# Tuning a minibinder against a TPR-repeat protein

The target, a TPR-repeat protein from Methanothrix harundinacea: MKRPSEALDCYDVAAGIDPTDGAVWRNRGTILQSLGRLEEAVESYDRALAIDPASADLWYIRGTALDGLMRHEEAIESYDSALAINPGDARSWNRKGDAFYKLGQHRKAVECYDKFIELSSR

The starting minibinder: MSEKDYSEEDKEFLKEMKEILKLYKKNPKEAKELIKEEGKVPDEIKELIKKAKNISSFLKRLNKVWDKLSIEEKIVLMAFIFFLQ

Predicted starting complex, target first:
């Protein structure tokens, strides 16, 4: 697929054929996110997570879409779910810190950044 | 981290970092917001990362001196690192 809108059409068809394919919903979500359609992206990630809730990567990217929607508390919960599966994921610590910073919770942000720096130095 | 002995290289790195961060210390919240709007990382930070070879090596050096940075210094620095990602 050379265009995001054409890729989205393909994933919509694939989801209609097999709505239990979590990869289809995840890929649909990433295309929607690239198009700036963040609410729909979160909905697609939620469908993917209903099929496979133990994916740290899905929880992480869902969090990034929520941050883009300025829903920072929900993003933190999503990053926490990713960290519960993979506590060594420096990306999620960094994003969680940024979300706390945007909420004005600077000390909590730094606690997350402490983890990010530690993990990134390994 | 608080118990680590610092090499002369670590002390110099920390000194350079604090000199750069002084330029933004007066108002770290405004500095971070300005960086977001401009999308610019100070050339001095870019040069420190270049001296460290890459961002990964820079983060390793940063970890060695991280506990000597204030909360405000850490916040401003993480804003710069965000734009390098």
């Amino acid at each position: 697929m050379k265009r995001p809108s054409e890729a989205l059409d393909c994933y919509d068809v694939a989801a209609g054929i097999d709505p239990t394919d979590g990869a289809v919903w995840r890929n649909r979500g990433t295309i929607l996110q690239s198009l700036g359609r963040l609410e729909e992206a979160v909905e697609s990630y939620d469908r993917a997570l209903a099929i496979d809730p133990a994916s740290a990567d899905l929880w992480y990217i869902r969090g990034t879409a929520l941050d883009g929607l300025m829903r920072h508390e929900e993003a933190i919960e999503s990053y926490d779910s990713a960290l519960a599966i993979n506590p060594g994921d420096a990306r999620s610590w960094n994003r969680k810190g940024d979300a706390f910073y945007k909420l004005g919770q600077h000390r909590k942000a730094v606690e997350c950044y402490d983890k990010f720096i530690e993990l990134s130095s390994r | 981290m608080s118990e680590k002995d610092y090499s002369e290289e670590d002390k110099e790195f920390l000194k350079e970092m604090k000199e750069i961060l002084k330029l933004y210390k007066k108002n770290p919240k405004e500095a971070k917001e300005l960086i977001k709007e401009e999308g610019k990382v100070p050339d001095e930070i870019k040069e420190l990362i270049k001296k460290a070879k890459n961002i990964s090596s820079f983060l390793k050096r940063l970890n060695k001196v991280w506990d000597k940075l204030s909360i405000e210094e850490k916040i401003v620095l993480m804003a710069f690192i965000f734009f390098l990602q």

All structures and binding effects here come from computation, not measurement.

## Helix 4 at target I117

Q: Binder L62, in helix 4, grazes target I117. Does L62W render the binder less effective?

A: Yes, far less effective, by prediction. No reliable pose emerges, perhaps because tryptophan is too bulky here. The starting design remains the baseline, the best so far, on which each mutant is built.

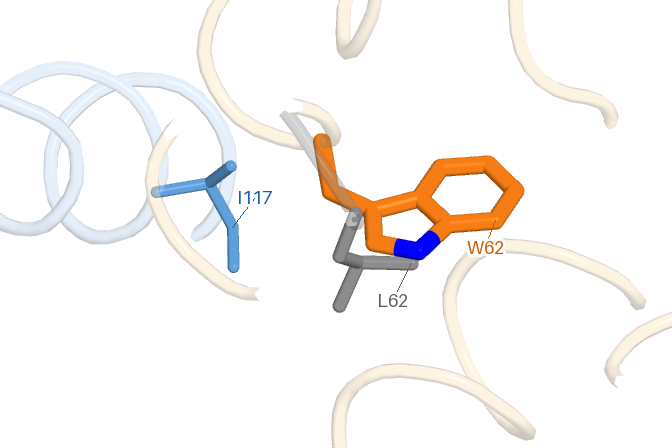
L62W laid onto the earlier pose, with the old side chain gray, the new one orange and target I117 blue. These views use one predicted model apiece and draw its polar contacts as dashes; only those that persist from model to model count as bonds in the text.

Q: At that same light contact, does L62I improve or worsen binding?

A: Neither; it looks neutral in the prediction. Isoleucine packs against target I117, but this same-sized swap brings no clear benefit, so L62 stays.

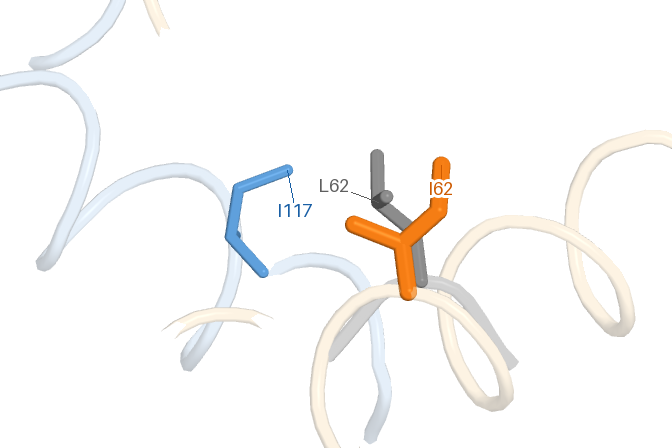
L62I beside target I117.

## Helix 5 and its neighbours

Q: Binder K32 (helix 2) brushes target Y101, L59 (helix 4) brushes target I117, S120 and S121, and I75 (helix 5) rests on target Y101 and V110. Does K32L+L59E+I75M weaken the interaction?

A: Yes, it is predicted to weaken, and the baseline holds. The pose is uncertain, and no single edit can be blamed.

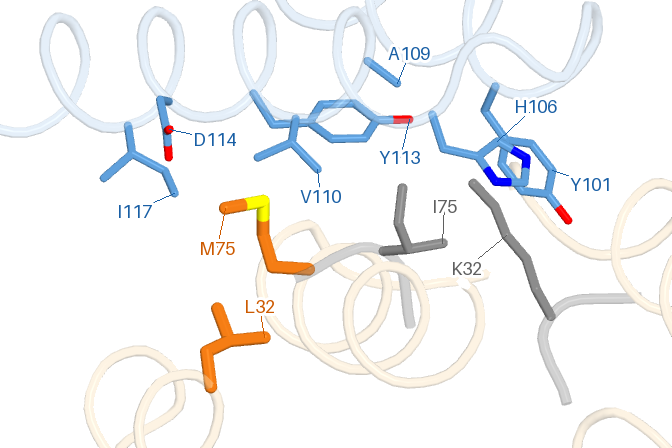
I75M and K32L, with target residues including Y101, V110 and Y113.

Q: Binder M78, in helix 5, lies against target Y113 and F116. Is M78A predicted to bind more strongly?

A: Yes, and it becomes the baseline. Alanine touches both rings and the pose shifts. Binder K32 gains a salt bridge to target D98, L59 meets target S121 and I71 meets target Y101, while K74 and I75 lose their packing on target V110. A smaller side chain probably lets the helix settle better.

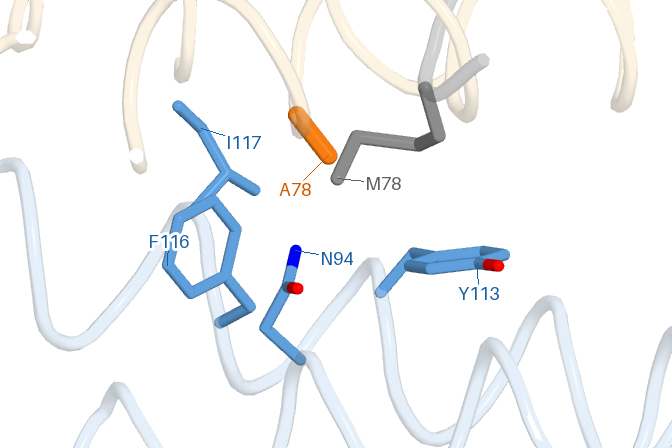
M78A near target Y113 and F116.

Q: One turn along, binder F82 packs against target R91, N94 and F116. Does F82G make the binder less effective?

A: No, it is predicted to be more effective, and is kept. Glycine only skims target N94 and F116. Binder I81 now reaches target I117 and K74 regains target V110, though I71 leaves target Y101. The ring may have obstructed a better fit.

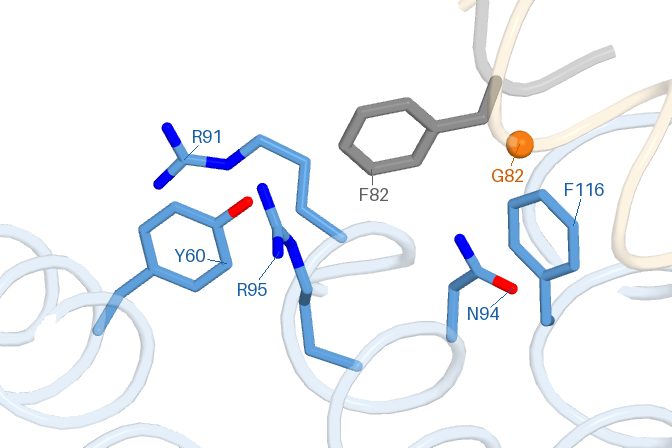
F82G near target R91, N94 and F116.

Q: Binder K29 (helix 2) has a backbone hydrogen bond with target Y101. K74 (helix 5) touches target V110 and forms a salt bridge with target D114, and the terminal Q85 hydrogen-bonds to target S120. Can you tell whether K29D+K74D+Q85M improves or worsens binding?

A: It greatly worsens predicted binding, leaves no dependable pose and is discarded. Aspartate at 74 could repel target D114, and methionine cannot replace glutamine's side-chain hydrogen bonding, but these effects are not separated.

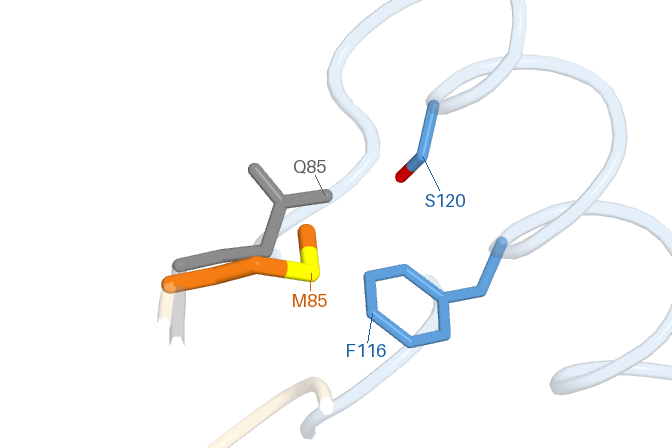
Q85M laid onto the earlier pose, near target F116 and S120.

Q: Binder K60 (helix 4) grazes target S121, while I75 now nestles among target Y101, H106, V110 and Y113. Does K60D+I75K weaken the interaction?

A: Yes, severely in the prediction, so the baseline stands. The complex cannot be placed with confidence. Burying lysine's charge in a largely nonpolar pocket is a likely cost, though K60D may contribute.

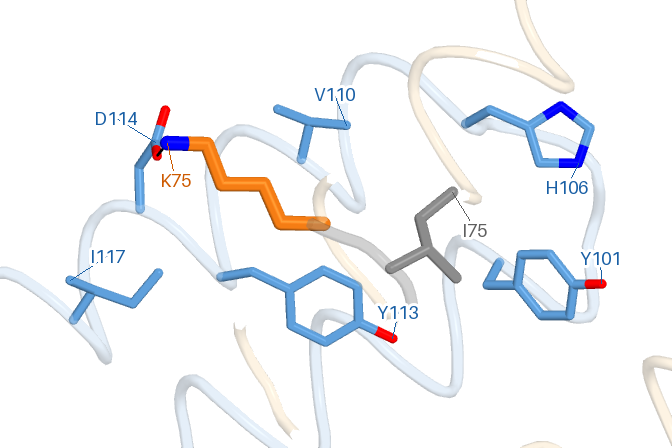
I75K among target Y101, H106, V110 and Y113.

Q: Neither binder I20 (helix 1) nor A79 (helix 5) consistently touches the target. Is I20V+A79M predicted to bind more strongly?

A: Yes, and both edits carry forward. M79 reaches target Y101, while V20 makes no lasting contact. Binder K32 loses its salt bridge to target D98 and sits near the like-charged target K102. Methionine against the aromatic ring plausibly outweighs this, though it is never tried alone.

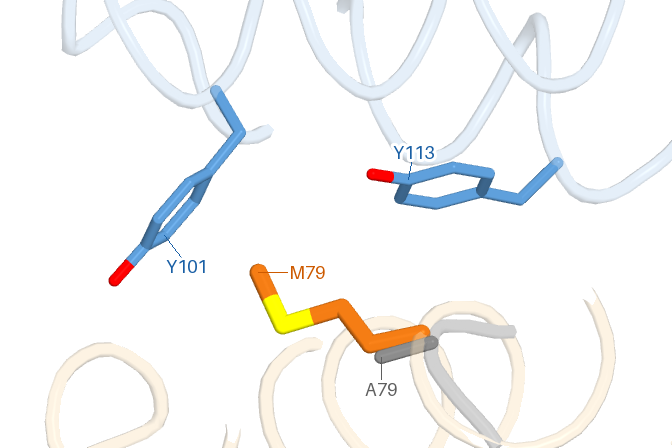
A79M near target Y101 and Y113.

Q: Binder I71, early in helix 5, leans on target R107 and V110. Does I71D render the binder less effective?

A: Yes, it is predicted to be much less effective, and is dropped. No trustworthy pose remains. Despite the nearby arginine, this spot seems to need nonpolar packing more than a negative charge.

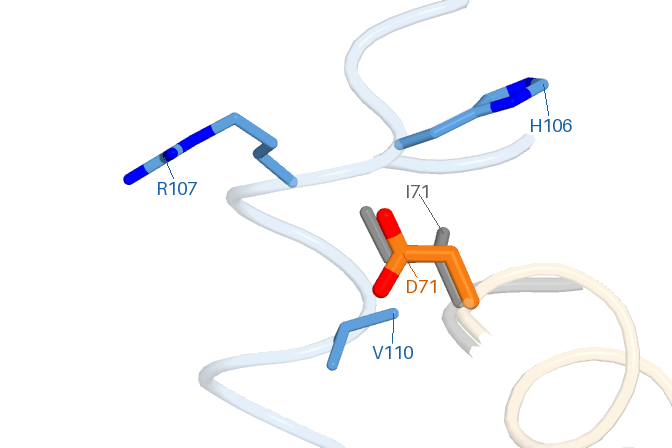
I71D laid onto the earlier pose, near target H106, R107 and V110.

## From target Y101 across to S121

Q: Binder K29 has its backbone hydrogen bond with target Y101, and K60 lightly touches target S121 and R122. Does K29L+K60N improve or worsen binding?

A: It worsens predicted binding, so both lysines stay. L29 packs on target Y101, N60 only brushes target S121, and binder L62 loses packing it had gained on target I117. These contacts do not clearly explain the decline.

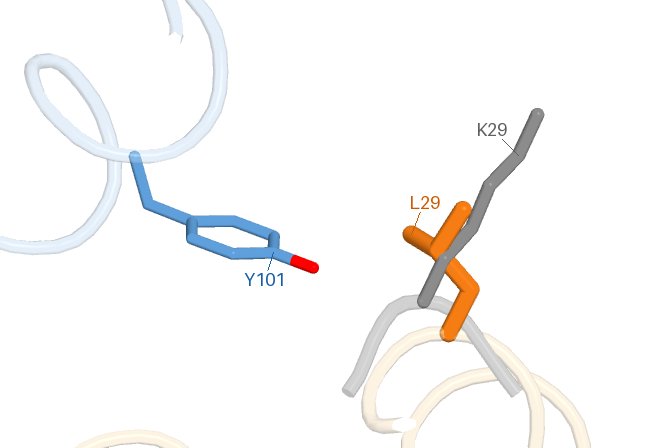
K29L beside target Y101.

Q: Along helix 5, binder I71 covers target R107 and V110, I75 fills the pocket by target Y101, and A78 touches target Y113. Does I71M+I75L+A78L weaken the interaction?

A: Yes, the prediction is far weaker, with no credible pose, and the baseline is unchanged. Leucine at 78 may restore the crowding that alanine seemed to relieve, although either other edit could matter.

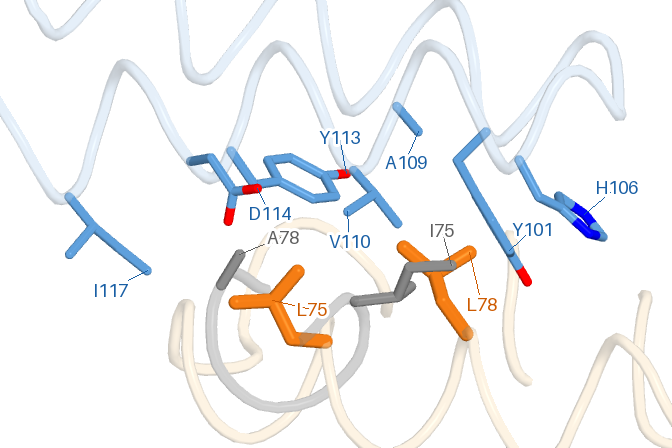
I75L and A78L, with target residues including Y101, V110 and Y113.

Q: Binder L59 packs on target S120 and S121, K74 touches target V110 and pairs with target D114, and I81 (helix 5) lies on target F116 and I117. Is L59V+K74L+I81V predicted to bind more strongly?

A: No, it appears to bind far more weakly and is set aside. Its placement is uncertain. Leucine cannot form the salt bridge, and the shorter valines may leave gaps.

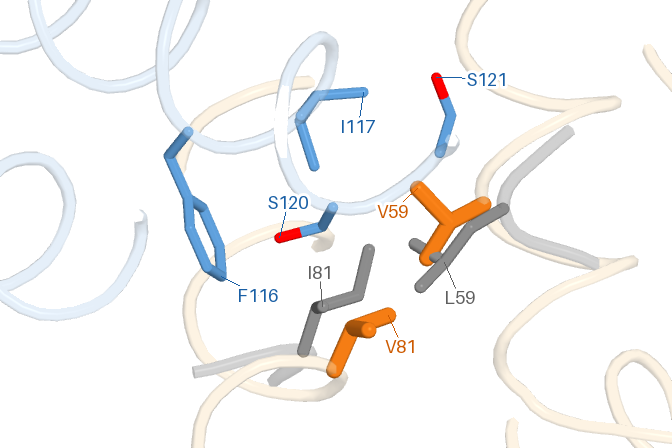
L59V and I81V laid onto the earlier pose, near target F116, I117, S120 and S121.

Q: Binder P28 (helix 2) rests on target Y101. In helix 4, I55 has no consistent target contact and L62 packs on target I117. Does P28A+I55Y+L62V make the binder less effective?

A: No, it is predicted to be more effective and becomes the baseline. A28 still meets target Y101, and Y55 makes no stable contact. V62 only grazes target I117, which binder N63 now packs against. Subtle repacking may help, but no edit can be credited alone.

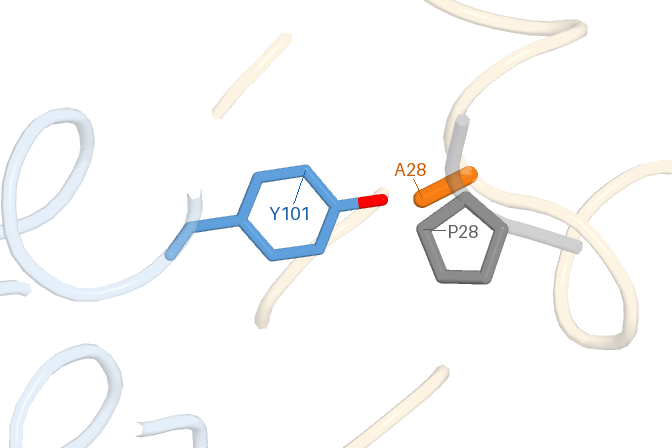
P28A beside target Y101.

Q: Binder A28 touches target Y101, L59 sits on target S120 and S121, and I75 occupies its pocket. Can you tell whether A28L+L59F+I75L improves or worsens binding?

A: It sharply worsens predicted binding and is not kept. F59 adds contacts with target F116 and I117, L75 keeps the same pocket neighbours, and L28 just skims target Y101. Binder K32 and K60 gain packing on target Y101 and S121, respectively, but K60 loses a hydrogen bond to that serine's backbone. Binder I71 also loses target V110, and I81 loses target I117. The added bulk may displace better-fitting contacts.

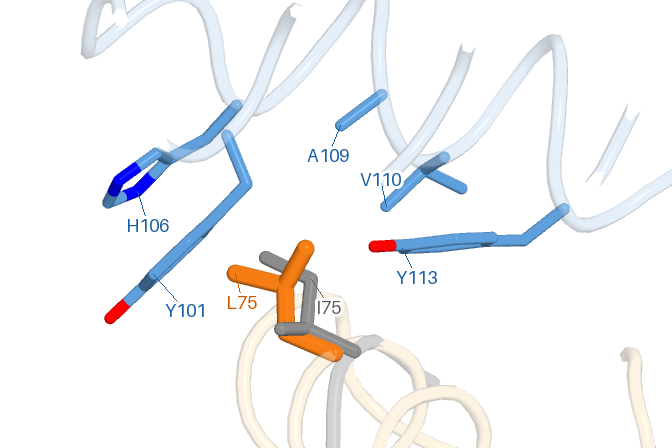
I75L among target Y101, H106, V110 and Y113.

## Around target Y101 and Y113

Q: Binder I75 and A78 both touch target Y113, with I75 also meeting target Y101, H106 and V110. Does I75V+A78I weaken the interaction?

A: Yes, greatly in the prediction, so the baseline remains. No convincing pose forms. Valine may underfill the pocket while isoleucine crowds position 78.

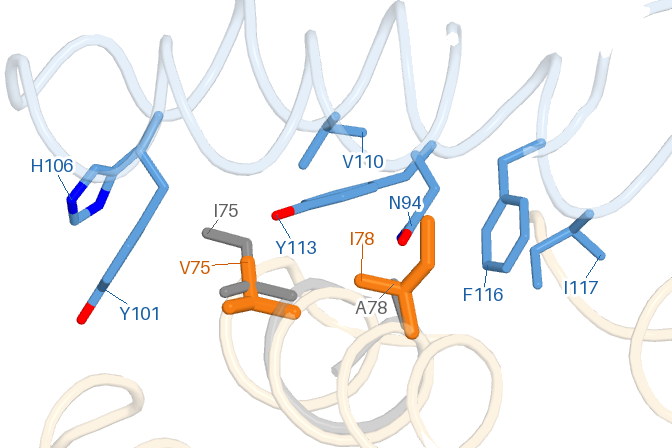
A78I and I75V laid onto the earlier pose, near target Y101, V110, Y113 and F116.

Q: With binder I75 still in that pocket, is I75D predicted to bind more strongly?

A: No, far more weakly, and isoleucine stays. The pose becomes unreliable. This lone edit suggests that the pocket poorly tolerates trading nonpolar packing for a buried charge.

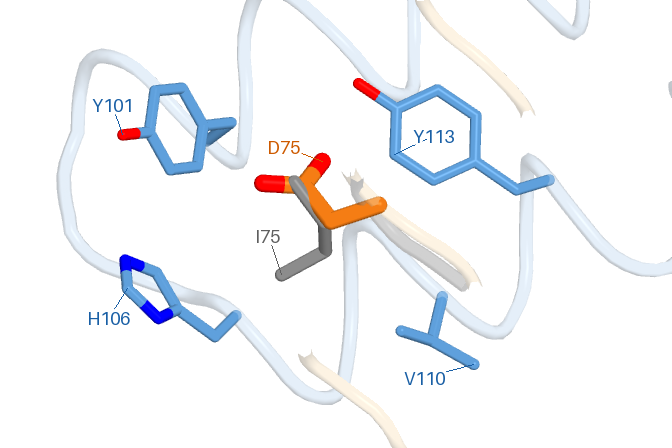
I75D among target Y101, H106, V110 and Y113.

Q: Binder K32 now only brushes target D98. Does K32V render the binder less effective?

A: No; it is predicted to be about equally effective, and is not adopted. Valine grazes target Y101 instead, suggesting that this peripheral position contributes little.

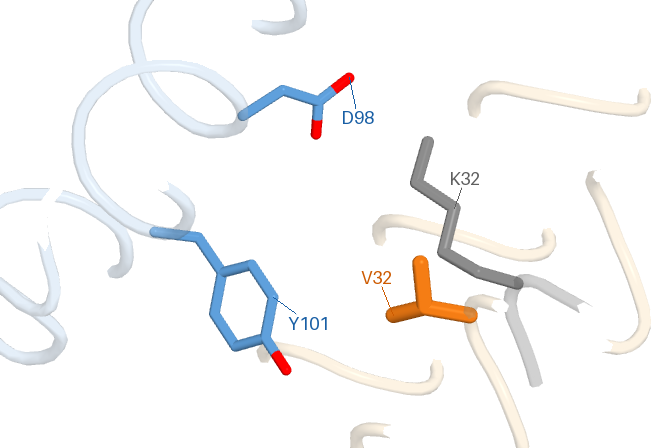
K32V near target D98 and Y101.

## The whole interface

The best design combines I20V+P28A+I55Y+L62V+M78A+A79M+F82G. It has a confidently modelled interface and is predicted to bind far better than the start.

Its sequence: MSEKDYSEEDKEFLKEMKEVLKLYKKNAKEAKELIKEEGKVPDEIKELIKKAKNYSSFLKRVNKVWDKLSIEEKIVLAMFIGFLQ

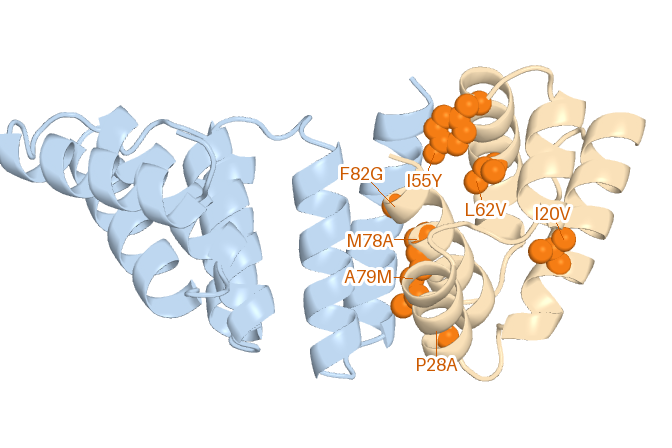
The final complex, with the target pale blue, the binder pale orange and side chains that differ from the start as orange spheres.

The predictions favor a closely fitted nonpolar face on binder helix 5: I71 on target R107 and V110, I75 among target Y101, H106, V110 and Y113, and I81 on target F116 and I117. Small residues suit binder positions 78 and 82, each supported by a lone edit. Binder M79 and A28 cover target Y101, though their benefit is known only in combinations.

The modelled interface also retains polar anchors. Binder K74 pairs with target D114, and W66 hydrogen-bonds to it while packing on target Y113 and I117. Binder L59, K60, N63 and Q85 hold target S120 and S121 through packing and hydrogen bonds.

The predictions argue against aspartate at binder 71 or 75 and tryptophan at 62. Less directly, since the edits came in groups, they discourage any other replacement of I75, changing L59 or K74, and restoring bulk at 78.